A glutamate on an exposed helix, flanked by a tyrosine, arginines and a threonine, marked the centre of this site. The target was a thioredoxin-like fold domain-containing protein from Chloroflexota, and the binder an antibody Fv.

Target sequence: MLPLRVYVSATCTVCKYTYELIERLRTIRPDYPVEVIDLDQDSSKRPAFVFGTPTYVVGETVIALGNPELSTLLAWLDHIARVSI

Starting binder: VH: DVQLQESGPSLVKPSQTLSLTCSVTGDSDSYSSWSWIRKFPGNRLEYMGYVFYTGSTRYNPSLKSRISITRDTSKNQYYLDLNSVTTEDTATYYCANNPTGYWGQGTLVTVSA VL: DIVLTQSPATLSVTPGNSVSLSCRASQSVDRFLHWYQQKSHESPRLLIKFASSRMSGIPSRFSGSGSGTDFTLSINSVETEDFGMYFCQQRWTHPYTFGGGTKLEIK

All structures and binding effects here came from computation rather than measurement. Residues are numbered sequentially along each chain, not by an antibody scheme; those without a heavy-chain or light-chain label belong to the target.

## Mutant 1

The first mutant combined heavy-chain R58→K and N98→L with light-chain F32→W. The original residues had, respectively, rested on P30, hydrogen-bonded to E23, and covered Y19, I22 and E23. Bearing these substitutions, the binder was predicted to bind far less strongly than the starting design. No reliable pose emerged. Leucine cannot hydrogen-bond to E23, and tryptophan may have crowded the helix.

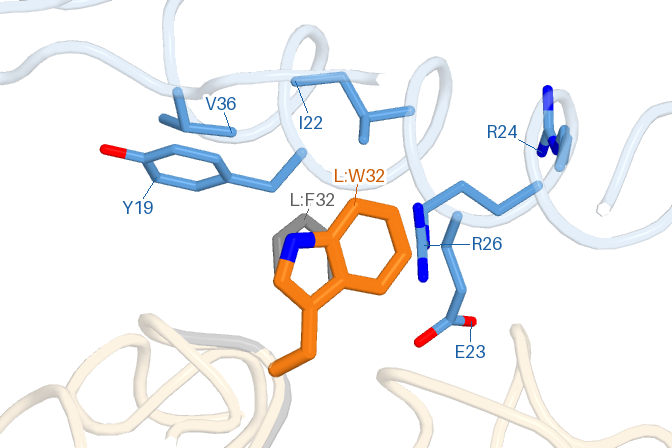
Light-chain F32→W overlaid on the earlier pose near Y19, I22 and E23, with the old side chain gray, the new one orange and target residues blue. These views use one predicted model apiece and draw its polar contacts as dashes; the text follows the consensus of the predictions, so the two can differ.

## Mutant 2

Heavy-chain D29→Q and N98→Y and light-chain Y96→H replaced a salt bridge partner of R24 and hydrogen-bond partners of E23 and T27, respectively. Together they gave a severely compromised predicted affinity. The binder could not be placed with confidence, perhaps because polar contacts were disturbed all along the helix.

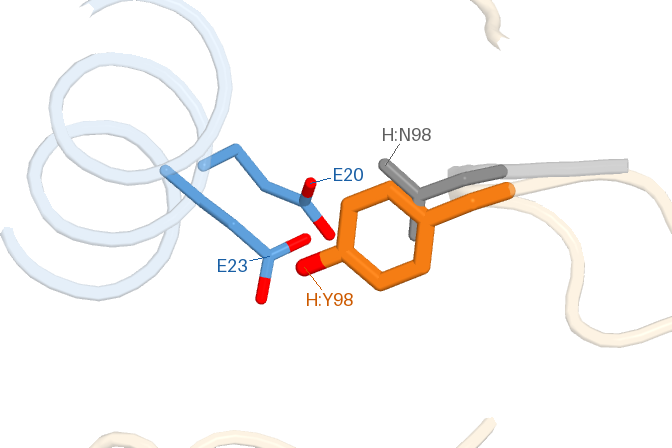
Heavy-chain N98→Y overlaid on the earlier pose, beside E20 and E23.

## Mutant 3

Heavy-chain N98→V changed the asparagine bonded to E23, and light-chain F50→I the ring lying across Y19, E20 and E23. The prediction: likely a much poorer binder than the running best. Its pose was uncertain. Valine offers a carboxylate no hydrogen bond, and isoleucine lacks a flat aromatic face; either could have mattered.

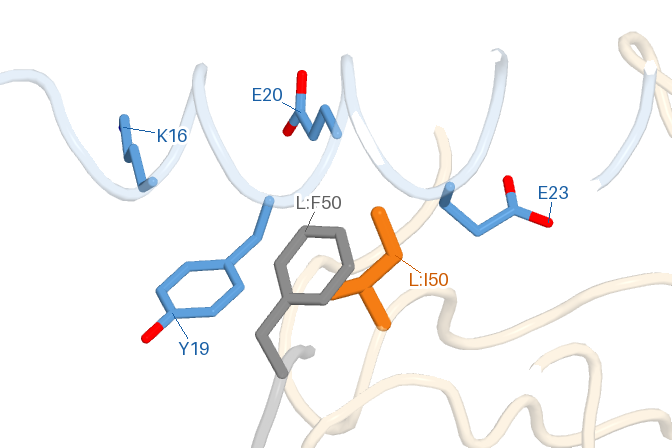
Light-chain F50→I with K16, Y19, E20 and E23.

## Mutant 4

Heavy-chain Y53→F altered a contact with I28. Light-chain R31→G removed an arginine that bonded to and lay against Y19 and paired with D38, while light-chain Y96→K replaced a hydrogen-bond partner of T27. So modified, the binder was expected to bind far more weakly. No dependable pose was found, though glycine would presumably have left Y19 less covered.

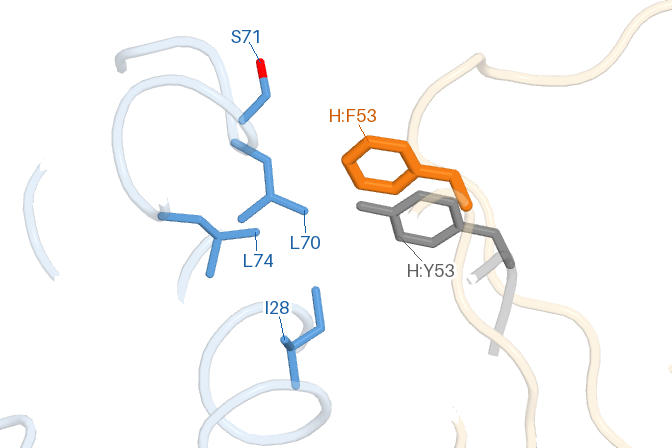
Heavy-chain Y53→F with I28, L70, S71 and L74.

## Mutant 5

Heavy-chain P99→R and light-chain S53→Q changed peripheral residues: the proline had grazed E20 and R24, the serine K16. Their introduction sharply reduced the computed affinity and left the pose unresolved. Such faint contacts did not explain the drop, although losing proline may have loosened the short CDR-H3 loop.

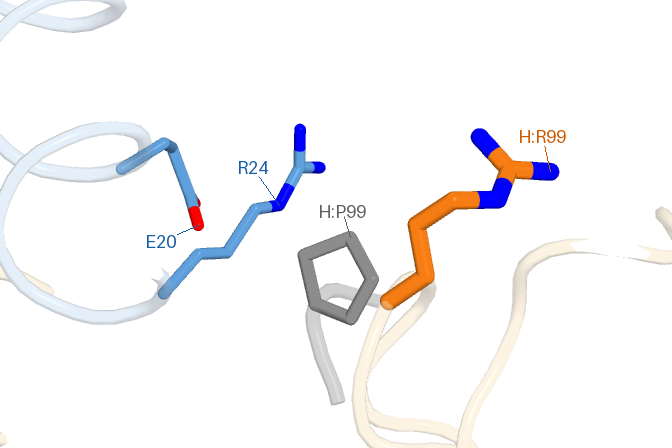
Heavy-chain P99→R overlaid on the earlier pose, near E20 and R24.

## Mutant 6

Heavy-chain F52→N and R58→L came with light-chain R31→M. The phenylalanine had leaned on T27 and I28, the heavy-chain arginine on P30, and the light-chain arginine had engaged Y19 and D38. The prediction: likely a much better binder than the running best. All three mutations were carried forward.

Light-chain M31 still lay against Y19, without the hydrogen bond or the D38 salt bridge. Heavy-chain N52 only brushed T27 and I28, and heavy-chain L58 had no lasting contact. Heavy-chain Y31 moved from R24 onto S71 and L74, while heavy-chain P99 settled against R24. This repacking may have produced the gain, but no mutation could be credited individually.

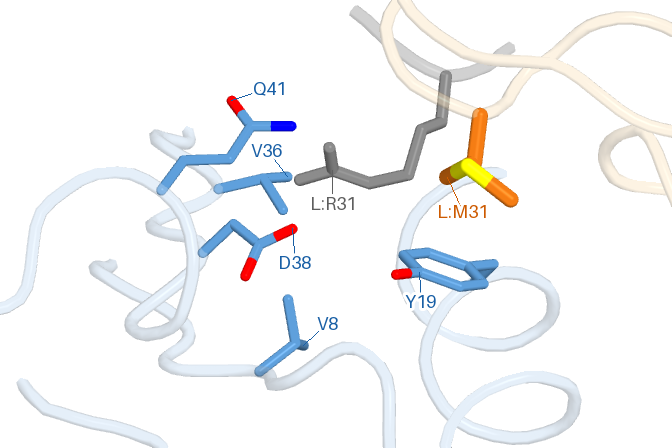
Light-chain R31→M with Y19, V36, D38 and Q41.

## Mutant 7

Light-chain D30→Q changed a residue touching V36. Light-chain W92→N replaced a tryptophan that lay on R26 and V36 and bonded to R26 through its own backbone. With these substitutions, the binder was predicted to bind more strongly, and it became the running best.

Light-chain Q30 kept the V36 contact and added a hydrogen bond to that residue's backbone, plausibly through its longer reach and donor amide. Light-chain N92 scarcely met R26, and heavy-chain Y31 left S71. The new bond may have outweighed those losses, though the mutations were not tested separately.

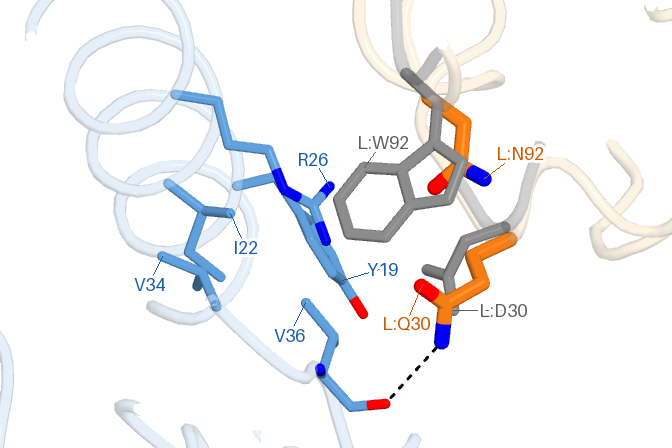
Light-chain D30→Q and W92→N with Y19, I22, R26 and V36.

## Mutant 8

Heavy-chain Y50→I and Y53→W replaced a tyrosine that pressed on T27 and bonded to its backbone, and another that touched I28. The pair greatly compromised the modelled affinity. The isoleucine hardly reached T27. The tryptophan spread over R24, I28 and L70, but heavy-chain Y31 lost I28 and L74, and heavy-chain N52 lost a bond it made to the I28 backbone in the running best. The larger ring may have displaced its neighbours.

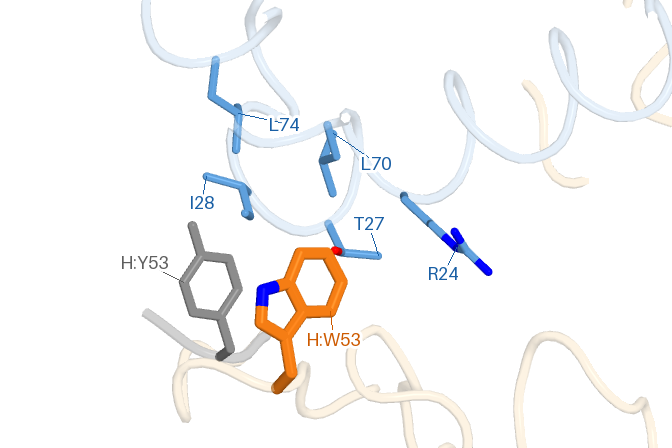
Heavy-chain Y53→W with R24, T27, I28, L70 and L74.

## Mutant 9

Heavy-chain S33→Y enlarged a residue just touching T27, and light-chain F32→G removed the ring covering Y19, I22, E23 and V36. The prediction: likely far poorer than the running best. The model gave no trustworthy pose. Glycine probably left a cavity, and tyrosine may not have fitted.

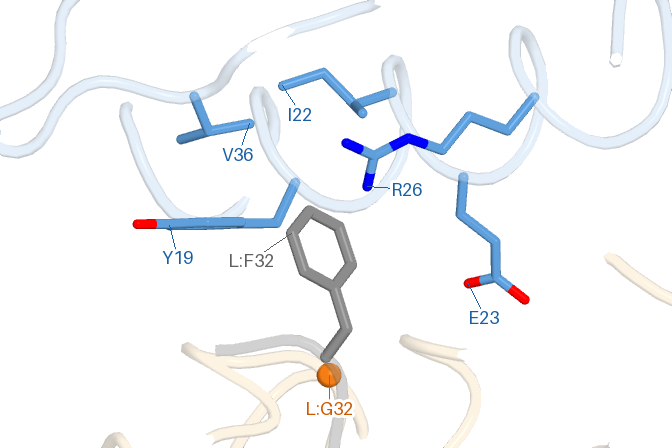
Light-chain F32→G with Y19, I22, E23, R26 and V36.

## Mutant 10

Heavy-chain Y50→L replaced the tyrosine bonded to the T27 backbone, and light-chain M31→V shortened the side chain on Y19. Carrying both, the binder was predicted to bind much less strongly. Both new residues still touched their partners, but leucine could not supply the hydrogen bond, and light-chain Q30 lost its bond to V36. Packing alone apparently could not replace these backbone anchors.

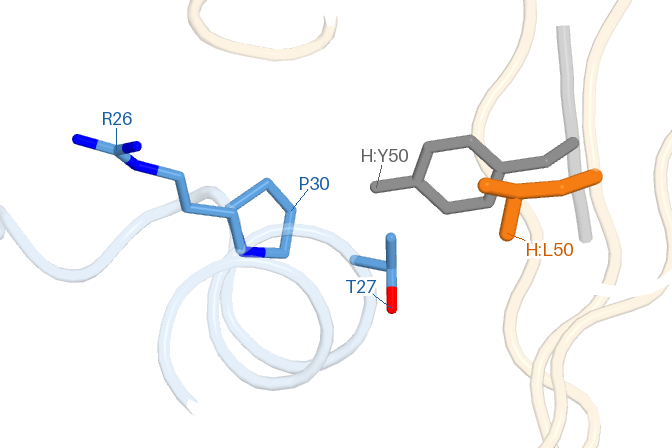
Heavy-chain Y50→L with R26, T27 and P30.

## Mutant 11

Heavy-chain S33→G removed a slight contact with T27, and light-chain Q30→L replaced the amide bonded to the V36 backbone. Introduced together, they gave a far lower computed affinity. Leucine touched V36 without bonding to it, and glycine made no stable contact. Heavy-chain N98 gained a bond to T27, which seemingly did not compensate.

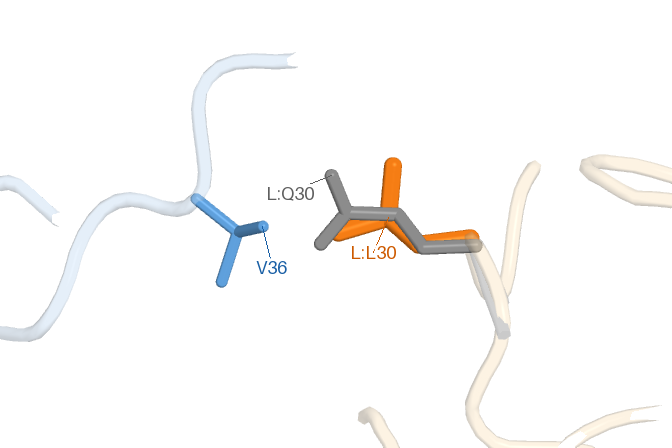
Light-chain Q30→L beside V36.

## Mutant 12

Heavy-chain Y31→F was combined with light-chain F50→V and R91→N. The tyrosine had covered I28, L70 and L74, the phenylalanine Y19, E20 and E23, and the arginine had formed a salt bridge with E23. The prediction: likely a much weaker binder than the running best.

Heavy-chain F31 kept only L74, light-chain V50 retained its partners, and light-chain N91 merely skimmed E23, R26 and T27. Light-chain H34 lost its E23 bond, and heavy-chain Y50 and N52 their bonds to the T27 backbone. Leaving E23 without its positive partner was a plausible cause.

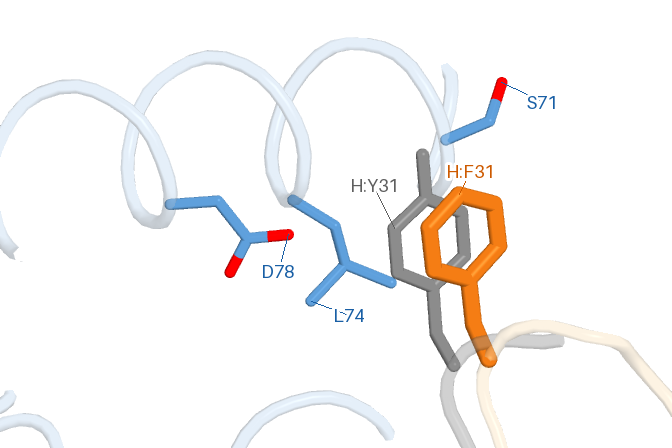
Heavy-chain Y31→F with S71, L74 and D78, the old binder overlaid on the new pose.

## Mutant 13

Heavy-chain N52→H and Y53→F came with light-chain F50→L. The asparagine had bonded to the backbone of T27 and I28, the tyrosine had touched I28, and the phenylalanine Y19, E20 and E23. Bearing these changes, the binder was expected to bind far less strongly.

The pose shifted. The histidine moved to R29 and heavy-chain F53 lost steady contact, though the leucine kept its partners. Heavy-chain D29 lost its R24 salt bridge, and heavy-chain Y50 its T27 bond. Histidine may have fitted the helix end less well than asparagine.

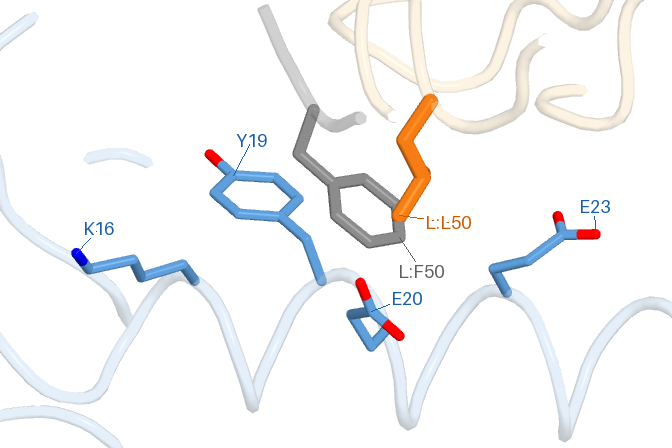
Light-chain F50→L with K16, Y19, E20 and E23.

## Mutant 14

Heavy-chain Y31→V and light-chain F32→L replaced the rings on I28, L70 and L74 and on Y19, I22, E23 and V36, respectively. They left the predicted affinity badly compromised, with no convincing pose. Smaller aliphatic side chains probably could not span these broad patches.

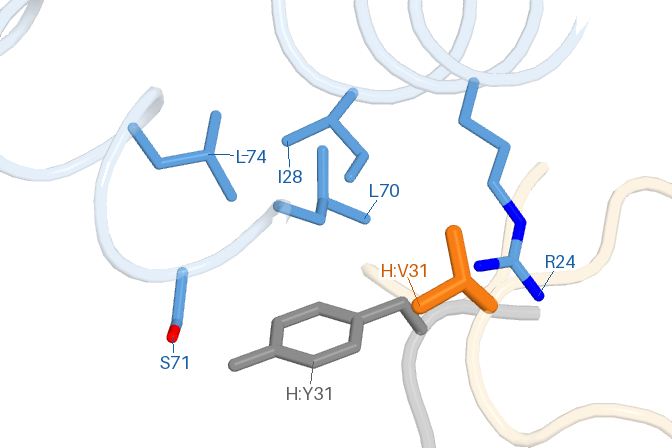
Heavy-chain Y31→V with R24, I28, L70, S71 and L74.

## Mutant 15

Heavy-chain Y31→F and S33→G and light-chain R91→Q changed the tyrosine on I28, L70 and L74, the serine beside T27, and the arginine paired with E23. The prediction: likely a far poorer binder than the running best. The phenylalanine kept L70 and L74 but lost I28, glycine had no persistent contact, and glutamine only grazed E23. Light-chain K49 also lost its salt bridge to E20. New hydrogen bonds to T27 and R26 apparently could not offset the missing charge pairs.

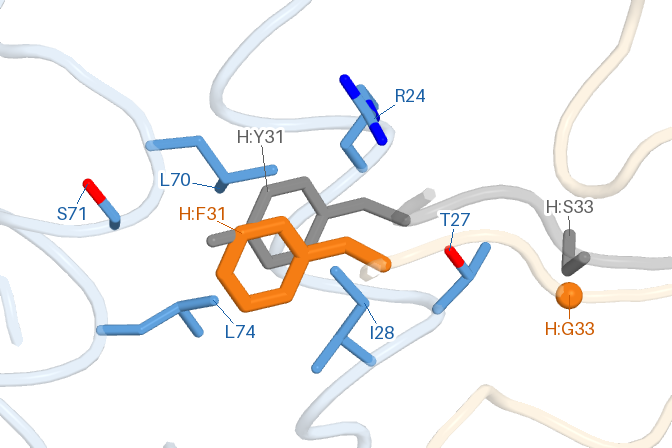
Heavy-chain Y31→F and S33→G with R24, T27, I28, L70 and L74.

## What the predictions favored

The best design overall was mutant 7, carrying heavy-chain F52→N and R58→L and light-chain D30→Q, R31→M and W92→N. Its interface was modelled with confidence, and its predicted binding was far stronger than at the start.

Final binder: VH: DVQLQESGPSLVKPSQTLSLTCSVTGDSDSYSSWSWIRKFPGNRLEYMGYVNYTGSTLYNPSLKSRISITRDTSKNQYYLDLNSVTTEDTATYYCANNPTGYWGQGTLVTVSA VL: DIVLTQSPATLSVTPGNSVSLSCRASQSVQMFLHWYQQKSHESPRLLIKFASSRMSGIPSRFSGSGSGTDFTLSINSVETEDFGMYFCQQRNTHPYTFGGGTKLEIK

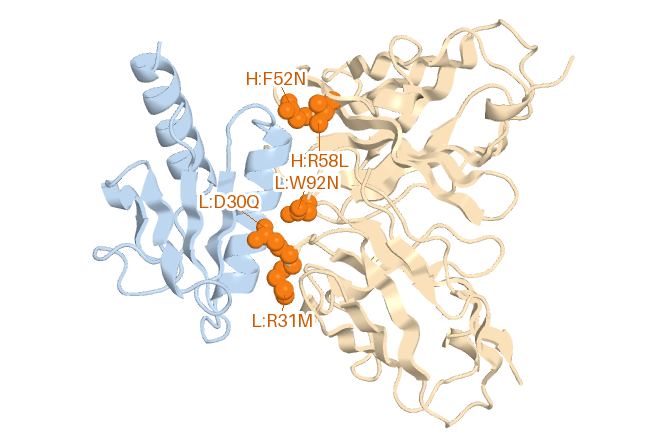
The final complex, with the target pale blue, the binder pale orange and side chains differing from the start as orange spheres.

Mutations always came in groups, so preferences at single positions remained inferences. The predictions favored complementary charges along the helix: light-chain R91 and the hydrogen-bonding H34 at E23, light-chain K49 at E20, and heavy-chain D29 at R24. They favored aromatic rings at light-chain 32 and 50 over the Y19 face, with methionine at light-chain 31, and tyrosine at heavy-chain 31 and 53 over the I28, L70 and L74 patch. Exposed target backbone suited hydrogen-bond donors: heavy-chain Y50 and N52 at T27 and I28, and light-chain Q30 at V36.

The D38 salt bridge and the tryptophan on R26 appeared dispensable. Changes to avoid included neutralizing light-chain R91, making the backbone donors aliphatic, shrinking or enlarging the retained rings, and replacing heavy-chain S33, N98 or P99 or light-chain Y96.